The target was an Arc-like DNA binding domain-containing protein from bacteria. Its binding site ran along helices, from a patch of leucines and basic side chains to a long stretch where nonpolar and polar groups alternated.

Target sequence: MTMARETEDKFVVRMPLGLRDQLKQKAADNHRSANSEIVYRLERSNALEEELARANRMVDELFAKNQRLQAELAAANTPQVAEA

Starting binder, with two helices facing the site: RRRRDDDDDDDDFDDIIDRRILRNIDNILLEAKPILEDVKLIIEKADKNGSKAAKKIKEEAKELLKALEQFIKAVDKLKEKFKEFRRRRRRRRR

The two are predicted to dock like this:
Amino acid sequence: MTMARETEDKFVVRMPLGLRDQLKQKAADNHRSANSEIVYRLERSNALEEELARANRMVDELFAKNQRLQAELAAANTPQVAEA
Amino acid sequence: RRRRDDDDDDDDFDDIIDRRILRNIDNILLEAKPILEDVKLIIEKADKNGSKAAKKIKEEAKELLKALEQFIKAVDKLKEKFKEFRRRRRRRRR
Repeated sequence: MTMARETEDKFVVRMPLGLRDQLKQKAADNHRSANSEIVYRLERSNALEEELARANRMVDELFAKNQRLQAELAAANTPQVAEA
Repeated sequence: RRRRDDDDDDDDFDDIIDRRILRNIDNILLEAKPILEDVKLIIEKADKNGSKAAKKIKEEAKELLKALEQFIKAVDKLKEKFKEFRRRRRRRRR
């Protein structure tokens, strides 16, 4: 066949004016290449999104447990009151 | 005299991202803290009821309270670590 397989993913990215220079400056400030800076930021962004999504799911679970306990308590108070 | 610049004058995208992250963290805390107060009330009401069912509900609510307190503490620590990172990044120039 005509081409050997590539060992890594690559593609061309188009950026708004000024973004490339900003990324180069931030990469220099962090003592790494522009490529490394971009990869770091993408990985960091994905990790943060996952952490926040997990935290939001935890809030939903804690809310659901609260709602169930409130319902159970209401049942314990209402139909089990002894009539004398 | 002032030129009217668009939001593009805030094109330091680290500041934009930082504000979004902090807002997300604050929203998580805003949702979690009222649940904590509700669980405390469940414990109080179950204690007053005293029945076998209420005692089980009280124990489950105590475990939920512990989980909520641990969760809120972890989110607060995340927020503080993030704020500390921002401060250290602000001025490095000489």

All structures and outcomes were computed, with the effect of each sequence change inferred from a predicted interface rather than measured. Every edit was made in the binder, and each mutant was compared with the working design, the best up to that point.

The first mutant was I35V+N49H+A61G+F71I. Binder I35 had packed against target F63 and N66, N49 had hydrogen-bonded to target N77, A61 had grazed target L69, and F71 had rested on target A55, M58, V59 and L62. Placed in the working design, the edits shifted predicted binding very unfavorably. No reliable complex emerged. Smaller nonpolar side chains and a helix-loosening glycine were plausible causes, but could not be separated.

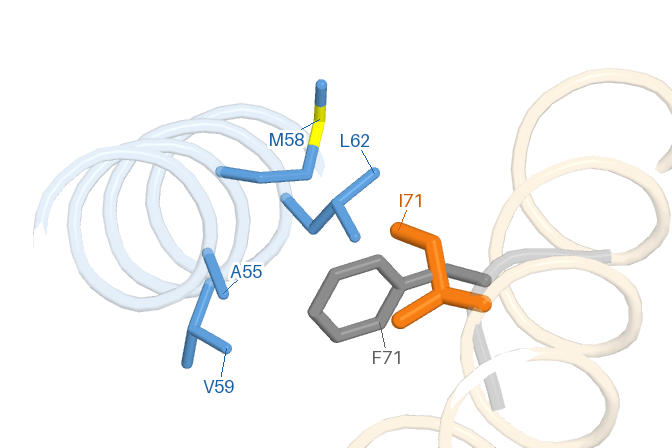
F71I overlaid on the earlier design's pose near target A55, M58, V59 and L62, with the old side chain gray, the new one orange and target residues blue. Each close-up shows one of several predicted models, with close polar atoms joined by dashes; the text goes by what most predictions agree on, which may be fewer bonds.

In F13S+D38F+A53S+L68F, the original F13 had nestled among target L19, Q22, L23, K26 and R41. Binder D38 had hydrogen-bonded to target N66, A53 had brushed target A76, and L68 had met target L62. If tested, this mutant was expected to come out far behind the working design. The model found no dependable placement. Serine could hardly fill the space of an aromatic ring, although the other edits may have contributed.

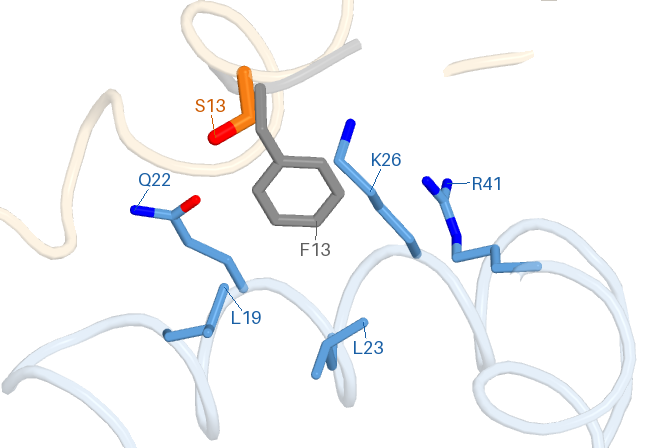
F13S overlaid on the earlier design's pose, with target L19, Q22, L23, K26 and R41.

I35V alone shortened the side chain lying against target F63 and N66. Relative to the working design, it seemed in the model to disfavor complex formation. Valine kept both partners, while binder I21 gained target L48 and binder F13 lost target Q22 and K26. Isoleucine's extra carbon perhaps helped seat the whole helix.

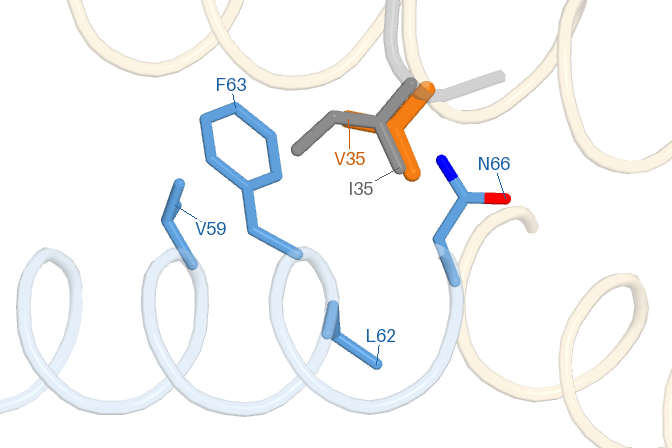
I35V with target V59, L62, F63 and N66.

R88D reversed the charge of a second-helix residue with no lasting target contact. Were it adopted, the target was predicted to be held about equally tightly. Aspartate also stayed clear of the target, which probably explained the indifference.

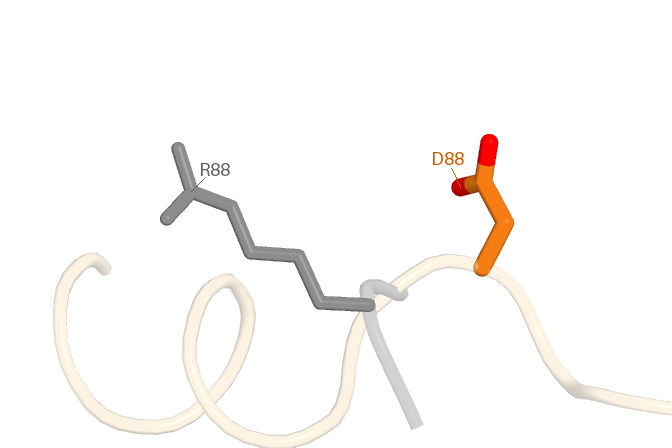
R88D, with the old binder overlaid on the new pose and no target residue close enough to draw.

D11F replaced a loop aspartate that had only skimmed target Q22. It left predicted binding about where it was. The ring settled on that glutamine, binder L78 gained target E51, and binder R89 approached the like-charged target R41. Extra packing on a polar side chain apparently offered little net benefit.

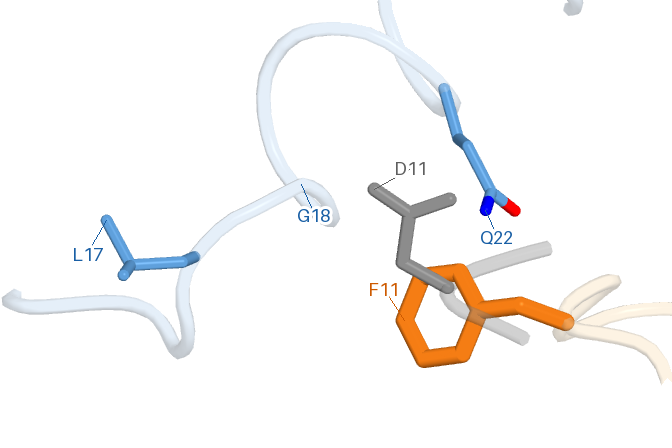
D11F with target L17, G18 and Q22.

E60N+A61E+F71L+R92I came next. Binder E60 had lain on target L69 near the like-charged E72, and A61 had grazed the same leucine. Binder F71 had covered the target patch from A55 to L62, and R92 had brushed target D29. The mutant was expected to finish behind the working design. Binder N60 and E61 both met target L69, but L71 fell short of target L62, and binder I42 lost target L69. Thinner nonpolar packing may have outweighed the removal of a charge repulsion.

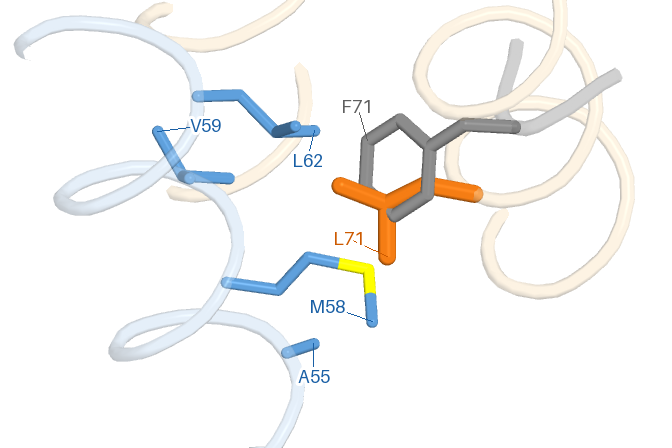
F71L with target A55, M58, V59 and L62.

V39T altered a first-helix valine that had leaned on target N66. In the model, it appeared to favor complex formation, and it joined the working design. Threonine hydrogen-bonded to target N66, while binder D38 gave up its bond to that residue. With valine's shape but a hydroxyl in place of a methyl, threonine was probably the better partner for an amide.

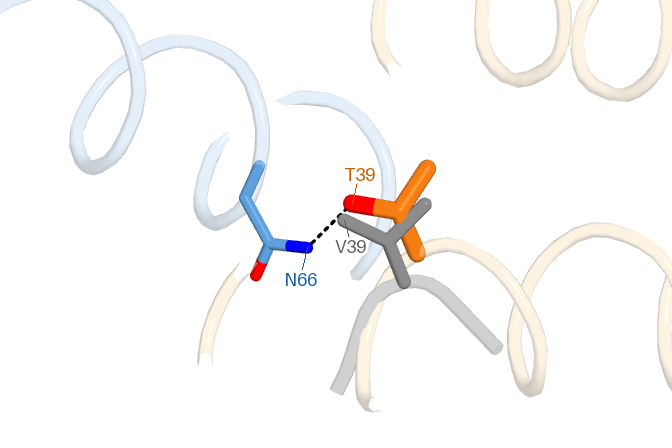
V39T with target N66.

In D14E+L68M+F71M+R92M, the original D14 had formed salt bridges with target K26 and R41. Binder L68 and F71 had shared target L62, with F71 also covering target A55, M58 and V59, and R92 had grazed target N30 and H31. With these edits, the target was predicted to be held much more weakly. Binder E14 traded target K26 for R44, M71 lost target A55 and L62, and F13 slipped from target Q22, K26 and R41. Disturbing both aromatic contacts at once may have accounted for the size of the loss.

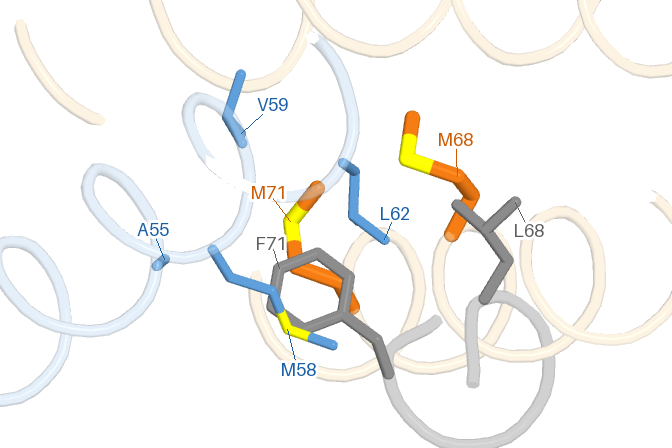
F71M+L68M with target A55, M58, V59 and L62.

Of the residues changed in D7L+K45E+F82Y+R92L, binder K45 had packed on target L73 and R92 had skimmed target N30 and H31, while D7 and F82 had no stable partners. The set shifted predicted binding favorably, and all four edits were carried forward. Binder Y82 now reached target L48, E45 kept target L73, L92 grazed target N30, and L7 remained free. The tyrosine's new packing was an attractive explanation, but no mutant isolated it.

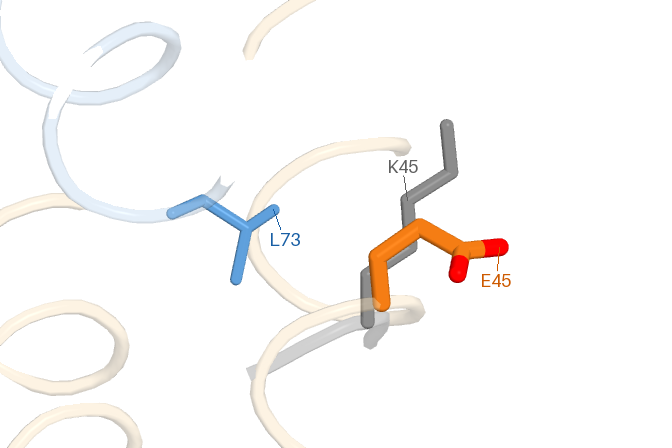
K45E with target L73.

D14E by itself lengthened the acid that bridged target K26 and R41. It was expected to trail the working design. Glutamate made only glancing contact with target R41, binder D12 lost its salt bridge to target K26, and binder F13 left target Q22 and L23. Since the charge was unchanged, the likely fault was reach: one extra methylene seemed to unsettle the neighboring residues too.

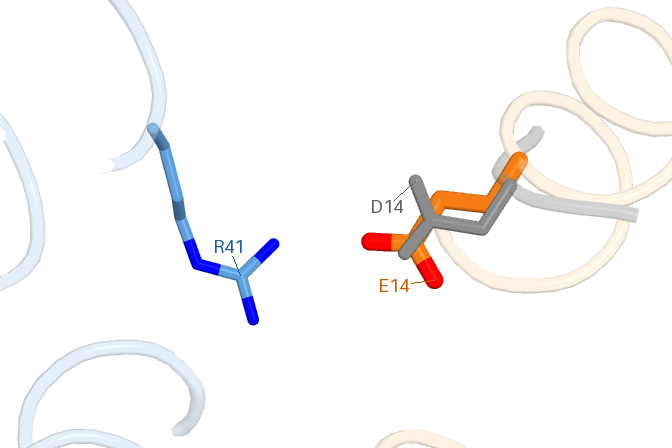
D14E with target R41, the old binder overlaid on the new pose.

D38E+I57L+A67V+L68M made conservative exchanges. Binder D38 had brushed target N66 and Q70, I57 had packed on target E72 and L73, A67 had grazed target L62, and L68 had rested on it. Modelled complex formation seemed essentially unaffected, and the edits were not kept. Binder E38 hydrogen-bonded to target Q70 and the other new residues retained their partners, but binder N24 lost target L52 and L64 lost target L62. Small gains and losses may have cancelled.

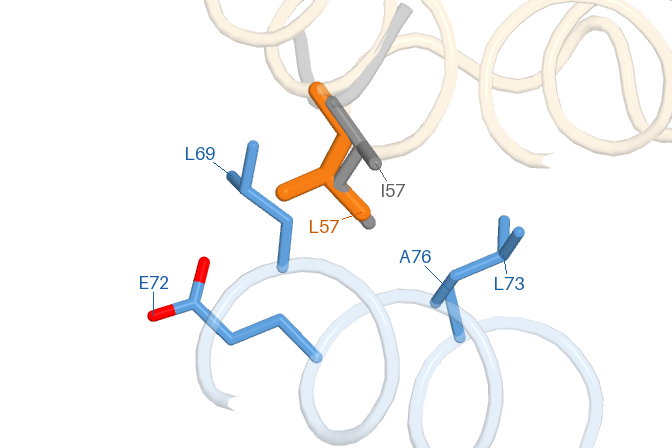
I57L with target L69, E72, L73 and A76.

R88D was then tried in the updated working design, where the arginine still had no regular partner. Were it adopted here, the target was predicted to be held more weakly. Aspartate again made no lasting contact, and binder I57 gained target L69. The contacts did not explain why a previously neutral edit now carried a cost.

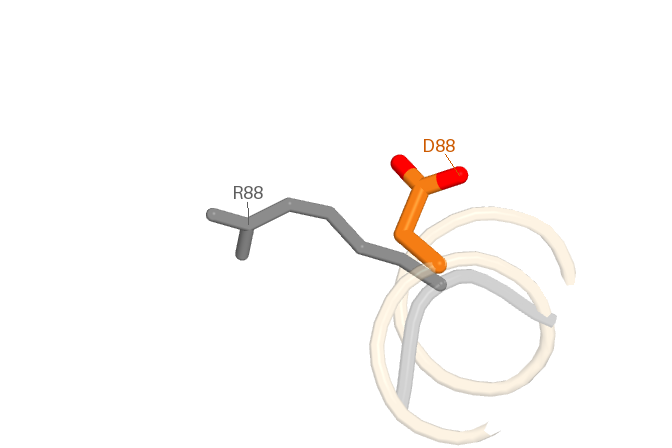
R88D, with no target residue near enough to draw.

In N49K+I57T+F71Y+F85G, the original N49 had hydrogen-bonded to target N77 and the backbone of A76. Binder I57 had met target E72 and L73, F71 had occupied its nonpolar patch, and F85 had lain on target R44. The combination shifted predicted binding sharply for the worse. Binder K49 kept only the hydrogen bond to target N77 while packing nearby, T57 moved to target L69, and G85 touched nothing steadily. Binder Y71 kept its packing and bonded to the backbone of target A55. That new bond evidently could not rescue the set, in which lost nonpolar bulk and a helical glycine were both suspects.

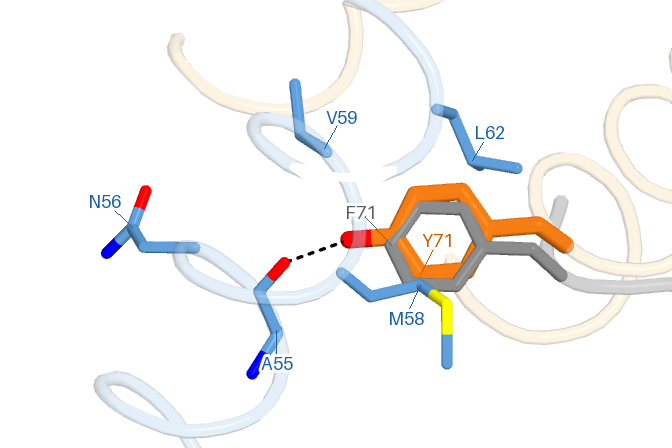
F71Y with target A55, N56, M58, V59 and L62.

F71W enlarged the ring that sat on target A55, M58, V59 and L62. If tested, it was expected to fall far behind the working design. Tryptophan retained the same partners, and only the contact of binder N24 with target L52 disappeared. This hardly explained so large a drop, though the bulkier ring may have fitted the patch poorly.

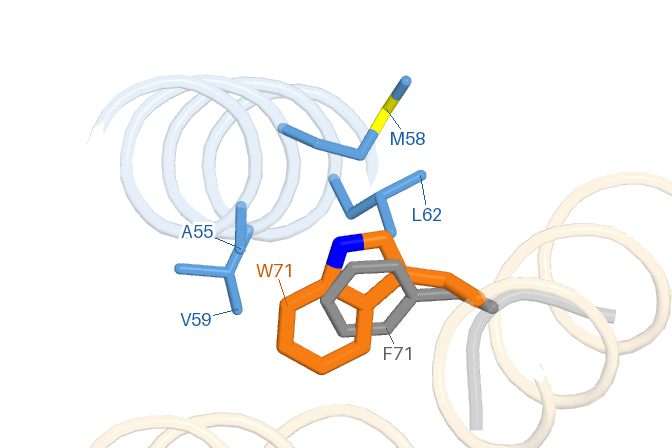
F71W with target A55, M58, V59 and L62.

D14A+N24Q+E84D+F85K changed both helices. Binder D14 had bridged target K26 and R41, N24 had met target L52, F85 had lain on target R44, and E84 had no steady partner. The model suggested that the edits disfavored complex formation. Binder Q24 kept its contact and K85 merely brushed target Y40. Binder A14 touched target K26 without any salt bridge, and F13 lost target Q22, L23 and K26. As with glutamate at position 14, losing the aspartate plausibly loosened its aromatic neighbor.

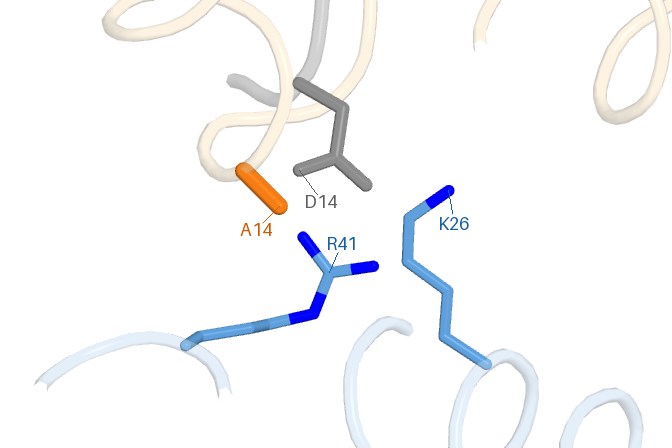
D14A with target K26 and R41, the old binder overlaid on the new pose.

F85R alone replaced the ring resting on target R44. The target was predicted to be held about equally tightly, so the working design stood. The new arginine lay near the like-charged target R44, but binder R89 moved away from that residue and binder D14 gained a salt bridge to it. These adjustments may have offset the lost packing.

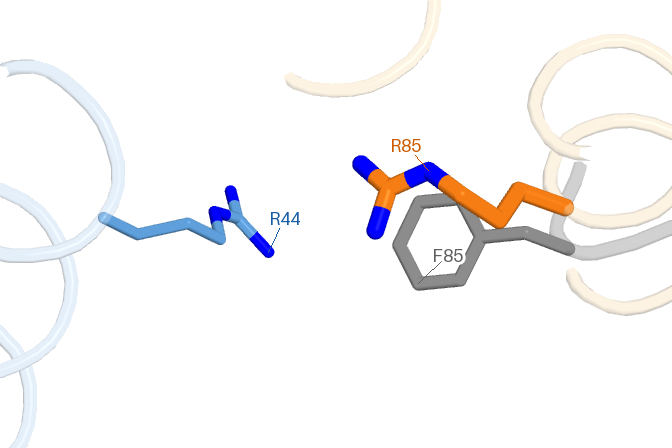
F85R with target R44.

The best design overall carried D7L+V39T+K45E+F82Y+R92L. Its modelled interface was confident, and its predicted binding was far better than that of the start.

Final sequence: RRRRDDLDDDDDFDDIIDRRILRNIDNILLEAKPILEDTKLIIEEADKNGSKAAKKIKEEAKELLKALEQFIKAVDKLKEKYKEFRRRRRRLRR

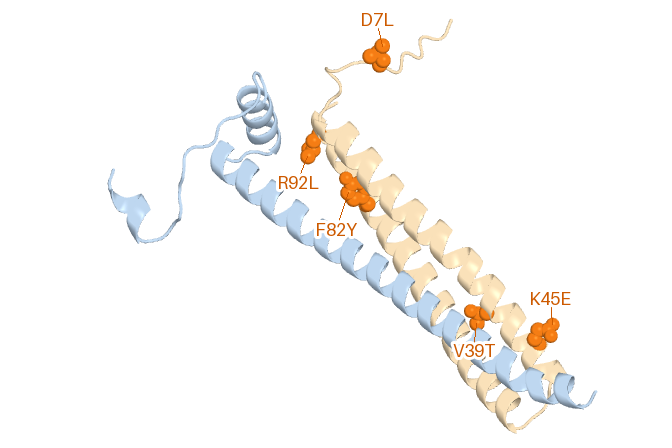
The final complex, with the target pale blue, the binder pale orange and the side chains that differ from the start as orange spheres.

For this target, the predictions favored two binder phenylalanines: F13 among target L19, Q22, L23, K26 and R41, and F71 on target A55, M58, V59 and L62. They preferred a short acid at binder position 14 to bridge target K26 and R41, isoleucine at 35 against target F63, and threonine at 39 to hydrogen-bond with target N66. Binder I42, I57, L64 and L68 supplied further nonpolar packing, and N49 bonded to target A76 and N77. Binder Y82 on target L48 was supported only as part of a group, while positions 11 and 85 tolerated the single edits tried. The predictions argued against lengthening or neutralizing binder D14, trimming I35, enlarging F71 or reversing the charge of R88 in the final design, and every mutant that replaced F13 or F71 fared worse.